Replacements in a minibinder against DCN1-like protein

The target is a DCN1-like protein, from a family that helps attach NEDD8 to cullins. Its site combines largely hydrophobic helical surfaces with loops that expose backbone groups and charged side chains.

Target sequence: MNKLKSSQKDKVQQFMIFTQSSEKTAVSCLFQNDWKLDVATDNFFQNPKLYVRESLKGSLDRKNLEQLYNRYKDPHDENKIGVDGIQQFCDDLALDPASISVLIIAWKFRAATQCEFSKQEFMDSMTELGCDSIAKLKAQITKMEKELKEPG

Starting 68-residue minibinder: DRRRRRIARARRDALEFIRFVLRRIRREFADDYDDAESPAAFAAEVERLGFAVLFYLNFLVRIAARAQ

The two are predicted to dock like this:
């Protein structure tokens, strides 16, 4: 949301009013439909089961994710994960912190600040990925790594 | 120097990632003719990709400085 232009923010707000969806659903649906409000709204109503499931999933995952976030947060700034926390995160994922996996994570998590993740970025990105555990997240990263090695 | 070679390898790996992700972004925006805001949305995703690459390279520098 913080990286959106004013016109995109307006479309997100209008989409949420029309559909009574969450901000995350609105951004995802608008992005998938080229930020065309009419197309995105039509697509949303044609696929109601998909978006109901995502809303329920996001609501249930928050408490589990807060506990996971607390493991990685900076001891001197509760609102961010710093370099040490990112290294611990990689260790828990059984990923080499010097590998391309950090690039994948930074891109998937939509990092806005060098070498750190805000609490909101962590919570929102894990929810969007459908992950409330390290095991689920590792599966997503492994999938992306395999896709990088495929032709095309 | 081995350090230079590691940095060069990391840059090549990041470039391959950029090419892969750019193809996916282009496919997502491929059907968007005559929408004045679609070029801005495309540019924002490309800028975000560049930021993630810089994040990775800066993180590599920081963990090298903290080497055990």
């Amino acid at each position: 949301m913080n990286k959106l232009k004013s016109s995109q923010k307006d479309k997100v707000q209008q989409f949420m009013i029309f559909t009574q969806s969450s901000e995350k659903t609105a951004v995802s649906c608008l992005f998938q439909n080229d930020w065309k409000l009419d197309v995105a709204t039509d697509n949303f109503f044609q696929n109601p089961k998909l978006y109901v499931r995502e809303s329920l999933k996001g609501s249930l995952d928050r408490k589990n994710l807060e506990q996971l976030y607390n493991r990685y947060k900076d001891p001197h700034d509760e609102n961010k994960i710093g370099v040490d926390g990112i290294q611990q995160f990689c260790d828990d994922l059984a990923l080499d912190p010097a590998s391309i996996s950090v690039l994948i994570i930074a891109w998937k998590f939509r990092a806005a600040t060098q070498c750190e993740f805000s609490k909101q970025e962590f919570m929102d990105s894990m929810t969007e990925l459908g992950c409330d555990s390290i095991a689920k997240l590792k599966a997503q990263i492994t999938k992306m790594e395999k896709e990088l090695k495929e032709p095309g | 120097d081995r350090r230079r070679r590691r940095i060069a390898r990391a840059r090549r790996d990041a470039l391959e990632f950029i090419r892969f992700v750019l193809r996916r972004i282009r496919r997502e925006f491929a059907d968007d003719y005559d929408d004045a805001e679609s070029p801005a949305a495309f540019a924002a995703e490309v800028e975000r990709l560049g930021f993630a690459v810089l994040f990775y390279l800066n993180f590599l520098v920081r963990i090298a400085a903290r080497a055990q």

All structures and outcomes here come from computation, not experiment. Each trial makes replacements in the parent, the best binder so far, and is compared with it.

Trial 1. Does D to E at position 32 make this a weaker binder?

Prediction: No, binding is about unchanged. This binder loop position makes no lasting target contact with either side chain. The parent stays.

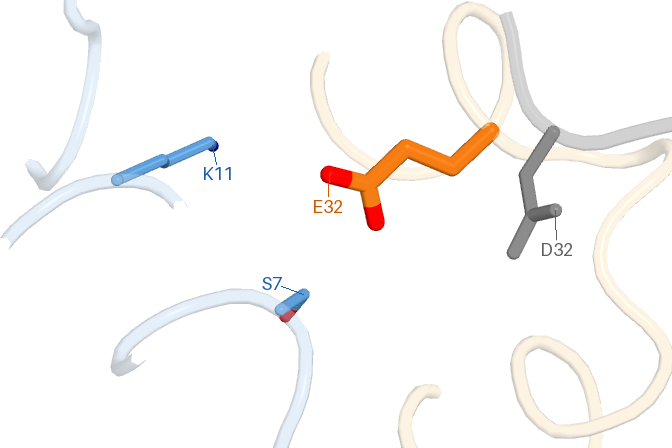
D to E at position 32, with the old side chain in gray overlaid on the new pose, the new one in orange, and target S7 and K11 in blue. Only one of the repeated predictions is pictured each time, with dashes for its possible hydrogen bonds; the text goes by what most predictions agree on, which may be fewer bonds.

Trial 2. Would F to L at position 55 tighten or loosen the grip?

Prediction: Loosen it greatly. From the binder's second helix, F55 reaches target I86, V102, A106, A111 and Q114 through F117. Leucine touches only target loop residues A111 through Q114, suggesting it is too small to fill this pocket.

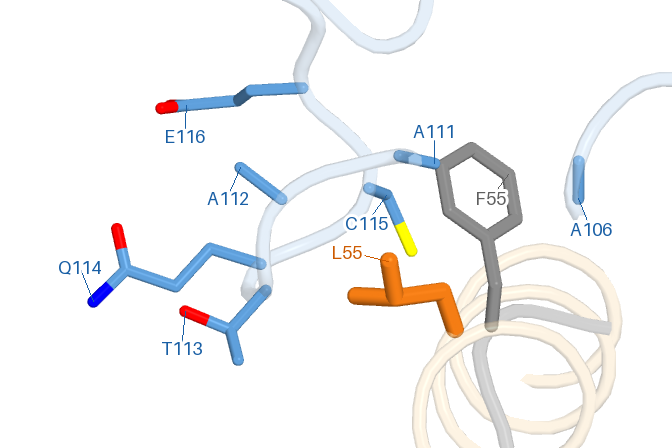
F to L at position 55, with target A106 and A111 through E116.

Trial 3. Any binding benefit from D to N at position 13?

Prediction: Yes, a large one. In the binder's first helix, D13 only grazes target I100. Asparagine packs against it and hydrogen-bonds to the backbone of target A98, probably because its amide can donate a hydrogen bond where aspartate cannot. Binder R9 also gains a salt bridge to target D96. This variant becomes the parent.

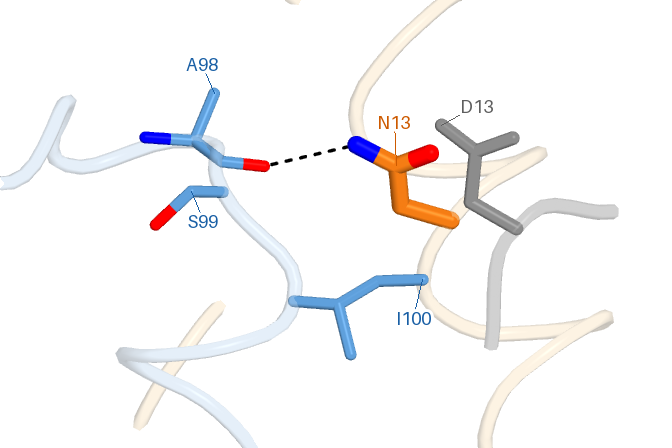
D to N at position 13, with target A98, S99 and I100.

Trial 4. Is combining E to D at position 16, L to Y at position 54 and F to K at position 55 a gain, a loss or neutral for binding?

Prediction: A large loss. Lysine forms hydrogen bonds and a salt bridge to target E121, but abandons target I86 and A106. Binder position 16 had little contact to lose, and position 54 shifts from target T113 to Q114. Lost hydrophobic packing is the likeliest cause, though it is not isolated.

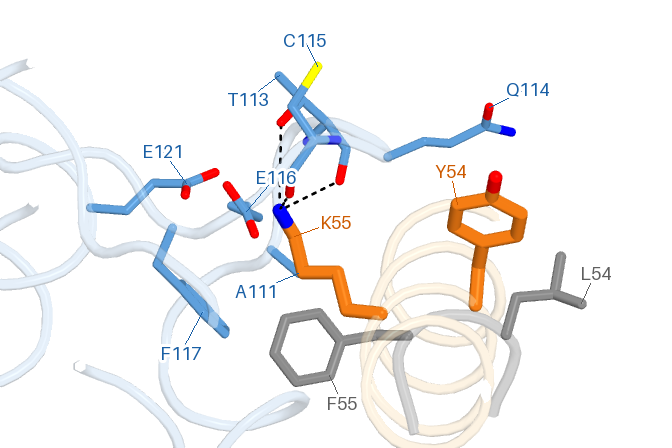
F to K at position 55 and L to Y at position 54, with target Q114, F117 and E121.

Trial 5. How does a variant with R to L at position 23, D to S at position 32 and F to L at position 55 fare against the parent?

Prediction: It fares far worse. Binder positions 23 and 32 hardly engage the target, while L55 loses target I86, A111 and F117. That leucine was damaging alone and may explain the result.

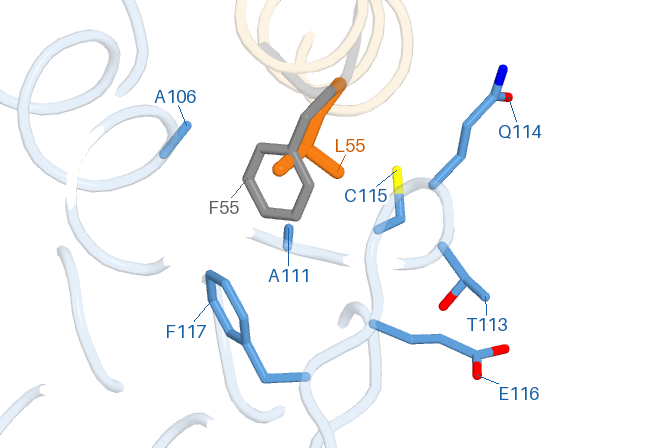
F to L at position 55, with target A106, A111 and F117.

Trial 6. Does R to I at position 66 weaken binding?

Prediction: No, it stays about level. Isoleucine gives up a salt bridge to target D84 and merely brushes the surface, so that bridge appears dispensable. The parent is kept.

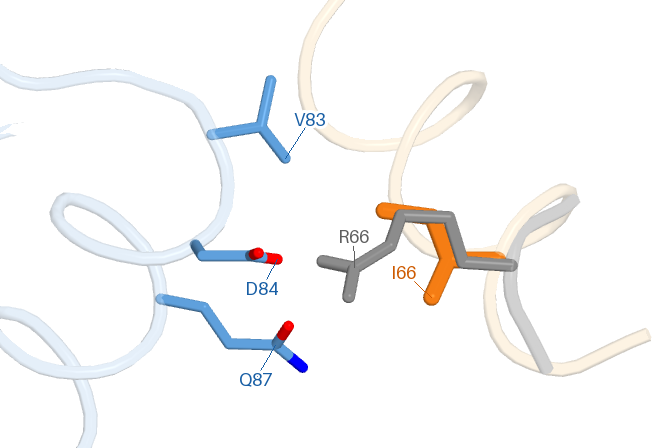
R to I at position 66, with target V83, D84 and Q87.

Trial 7. Would Y to H at position 56 tighten or loosen the grip?

Prediction: Loosen it. Both rings lie against target A98, V102 and L103, but the hydrogen bond moves from the backbone of target A98 to that of P97. The smaller, more polar histidine may suit this hydrophobic patch less well.

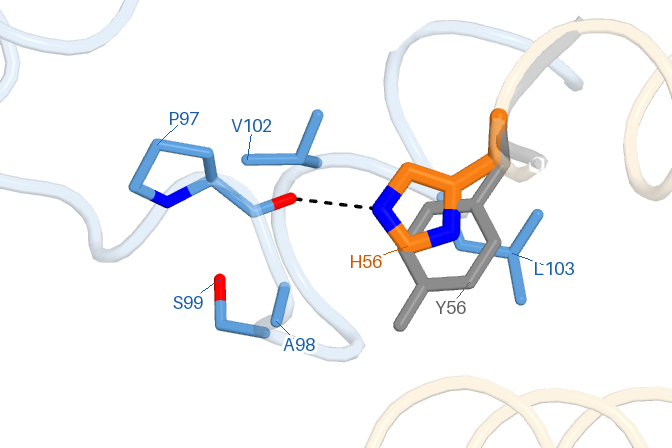
Y to H at position 56, with target P97, A98, V102 and L103.

Trial 8. Any binding benefit from E to A at position 28?

Prediction: No benefit, no harm. Glutamate only skims target K5 and W35, so alanine removes little. The parent keeps E28.

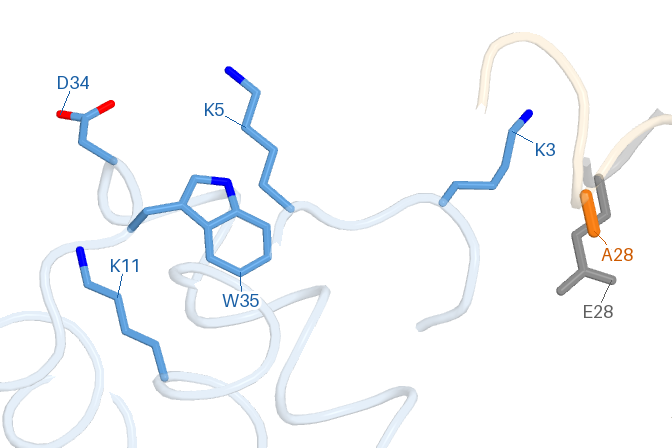
E to A at position 28, with target K5 and W35.

Trial 9. Is combining E to D at position 28, A to N at position 52 and F to L at position 55 a gain, a loss or neutral?

Prediction: A large loss. Binder N52 adds hydrogen bonds to the backbone of target W107 and A111, and D28 makes no stable contact. L55 again misses target I86 and F117, which probably outweighs the new bonds.

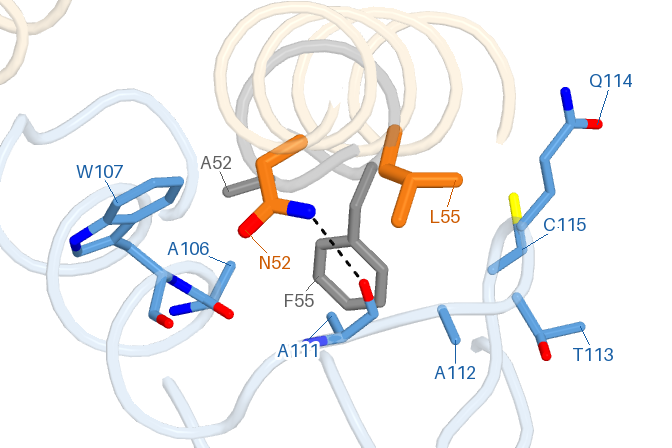
F to L at position 55 and A to N at position 52, with target A106, W107 and A111.

Trial 10. How does R to Y at position 48 fare against the parent?

Prediction: It fares worse. Despite the like charge of nearby target R110, arginine rests on target W107 and hydrogen-bonds to its backbone. Tyrosine touches only R110. Holding W107 seems to matter more than relieving the repulsion.

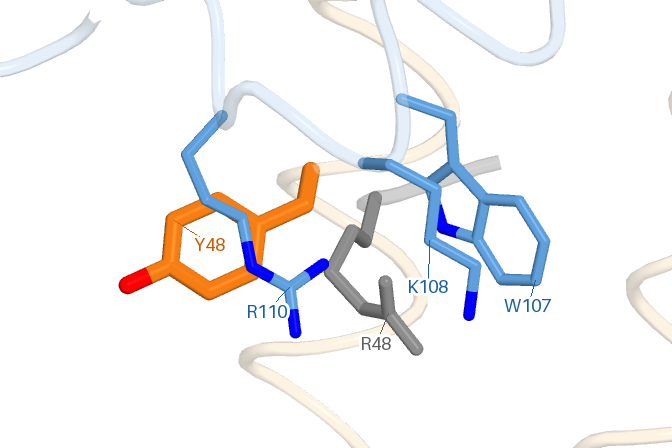
R to Y at position 48, with target W107, K108 and R110.

Trial 11. Do F to D at position 20, R to H at position 24 and A to T at position 52 make this a weaker binder?

Prediction: No, a stronger one. Binder H24 keeps arginine's hydrogen bond to the backbone of target E147 and adds one to that of L148. Binder T52 extends alanine's packing on target A106 and W107 to L103. Binder D20 retains target L148 but releases K149, which now pairs with binder E16. No replacement can be credited alone, and all three pass into the new parent.

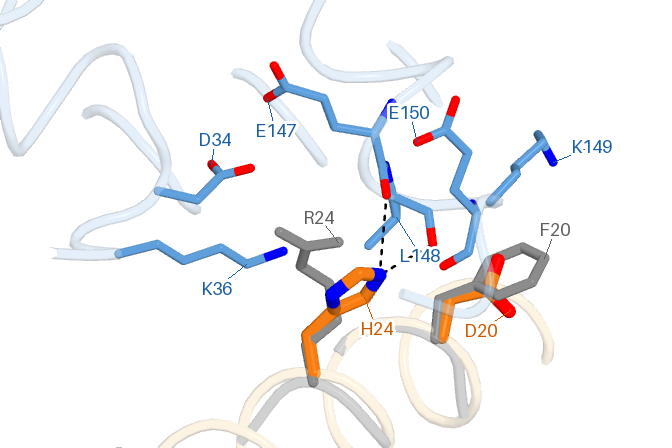
R to H at position 24 and F to D at position 20, with target E147, L148 and K149.

Trial 12. Would R to E at position 27, F to W at position 55 and F to L at position 59 tighten or loosen the grip?

Prediction: Neither, likely. Binder W55 preserves most pocket contacts, and E27 still reaches target G152. Binder L59 holds target V83 and I86 but loses Q87, C90 and P97, with no evident net cost. The parent stays.

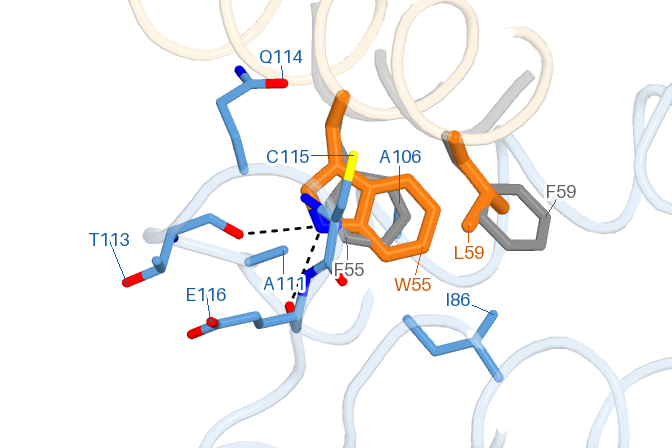
F to W at position 55 and F to L at position 59, with target I86, A106 and C115.

Trial 13. Any binding benefit from F to W at position 55 alone?

Prediction: No benefit, no harm. Tryptophan reaches target I86, A106 and F117 as phenylalanine does, and adds hydrogen bonds to the backbone of target T113 and E116. Binder N58 meanwhile loses its hold on that loop, perhaps offsetting them. The parent keeps F55.

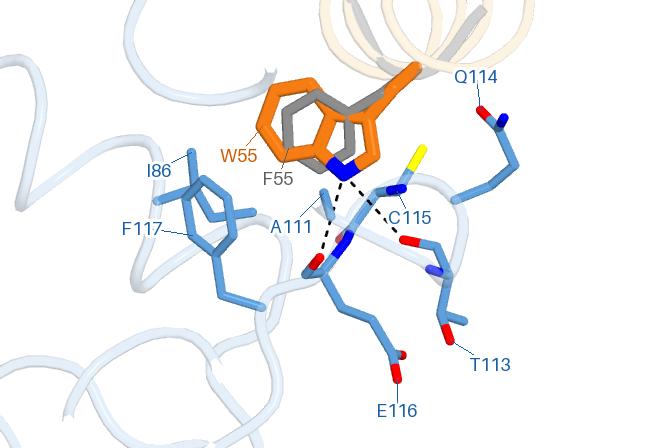
F to W at position 55, with target I86, T113, E116 and F117.

Trial 14. Is combining A to G at position 41, F to P at position 51 and F to Y at position 59 a gain, a loss or neutral?

Prediction: A loss. Binder position 41 had little contact, but P51 largely lets go of target T113 and Y59 loses target C90. Glycine and proline may also destabilize the binder's second helix, though these effects cannot be separated.

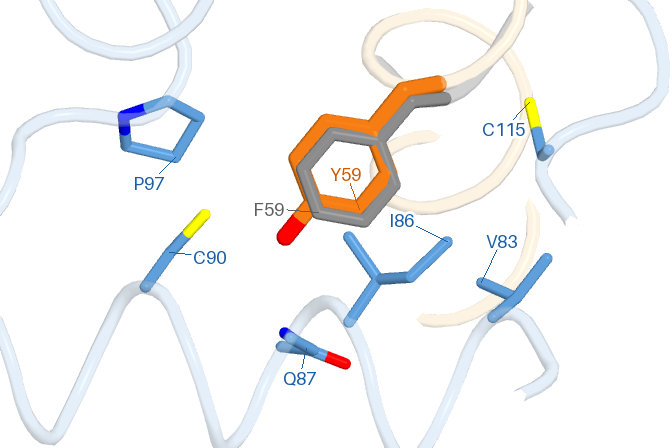
F to Y at position 59, with target I86, C90 and P97.

Trial 15. How does a variant with H to Q at position 24, E to G at position 37 and E to V at position 45 fare?

Prediction: It fares worse than the parent. Binder Q24 still bonds to the backbone of target E147, but not to that of L148. Binder positions 37 and 45 have little or no target contact, yet glycine and valine favor helices less than glutamate does. Either effect could contribute.

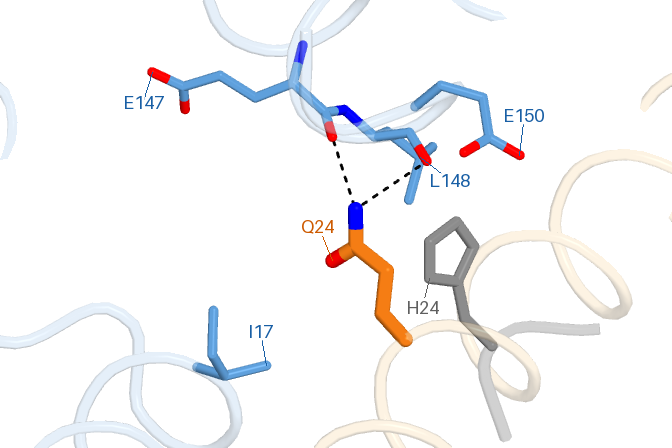
H to Q at position 24, with target E147 and L148.

Trial 16. Do L to A at position 54, F to W at position 55 and Y to F at position 56 weaken binding?

Prediction: No, it is about unchanged. Binder A54 loses target T113, while W55 fills the pocket. Binder F56 still covers target A98, V102 and L103 without tyrosine's hydrogen bond, suggesting the ring matters more than the hydroxyl. The parent is kept.

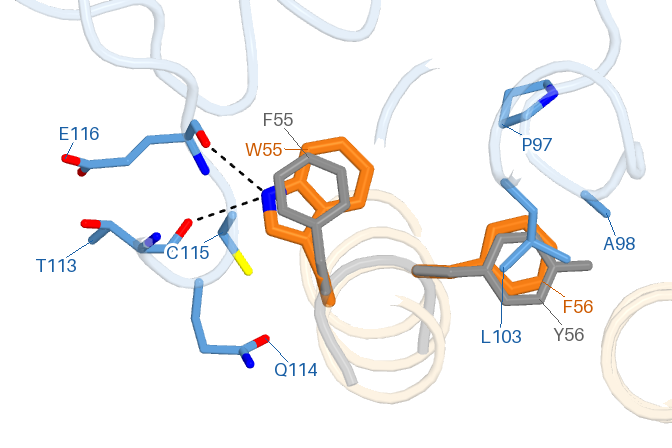
F to W at position 55 and Y to F at position 56, with target A98, L103 and Q114.

Trial 17. Would R to F at position 23, E to D at position 45 and R to E at position 48 tighten or loosen the grip?

Prediction: Loosen it greatly. The variant cannot be placed reliably on the target, so its contacts are unknown. In the parent, E45 is marginal, but R23 bonds to the backbone of target L148 and E150, and binder R48 to that of target W107. Removing both arginines is a plausible cause.

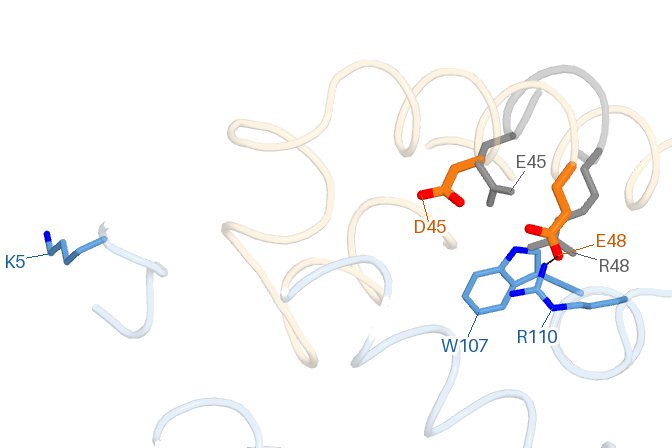
R to E at position 48 and E to D at position 45, with target K5, W107 and R110.

Trial 18. Any binding benefit from R to Y at position 27, T to K at position 52 and I to V at position 63?

Prediction: None. The set is a severe liability, and no trustworthy bound structure emerges. The parent's R27 meets target P151 and G152, and its I63 meets target Q87 and P97. Lysine may not fit where binder T52 nestles against target L103, A106 and W107, but this is conjecture.

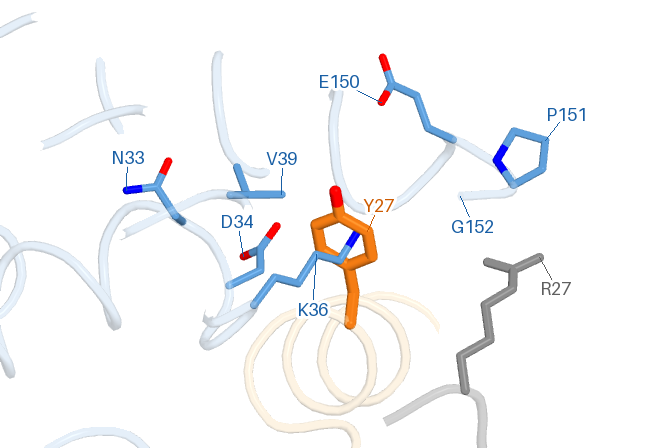
R to Y at position 27, overlaid on the parent's pose, with target E150, P151 and G152.

The best design overall comes from trial 11 and is predicted to bind far better than the start. It carries D to N at position 13, F to D at position 20, R to H at position 24 and A to T at position 52.

Final sequence: DRRRRRIARARRNALEFIRDVLRHIRREFADDYDDAESPAAFAAEVERLGFTVLFYLNFLVRIAARAQ

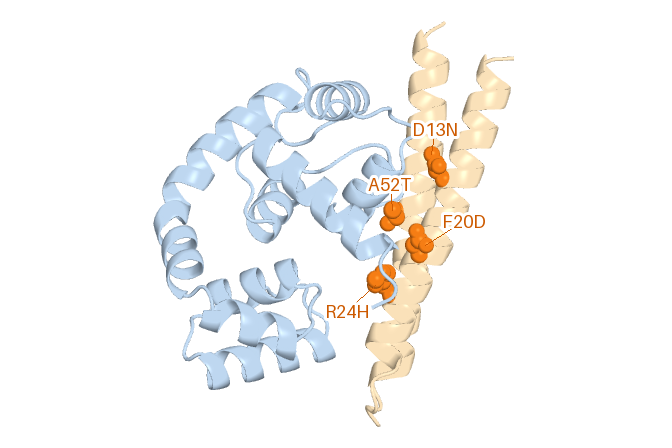
The final complex, with the target pale blue, the binder pale orange and side chains that differ from the start as orange spheres.

The predictions favor a hydrophobic center with a large aromatic, F or W, at binder position 55, reaching target I86, A106 and F117. Beside it, they favor Y, or probably F, at position 56, against target V102 and L103. Binder F17 and F59 extend this packing, and a small residue such as T or A suits position 52.

Around that center, they favor side chains that hydrogen-bond to the target's backbone: binder N13 to target A98, binder R48 to target W107 and, less certainly, binder H24 to target E147 and L148. Binder positions 28, 32 and 66 appear tolerant. The predictions disfavor L at position 55, H at 56 and Y at 48. On evidence from combined replacements only, they also argue against K at 52 or 55, removing R23 and R48 together, and glycine or proline within the second helix.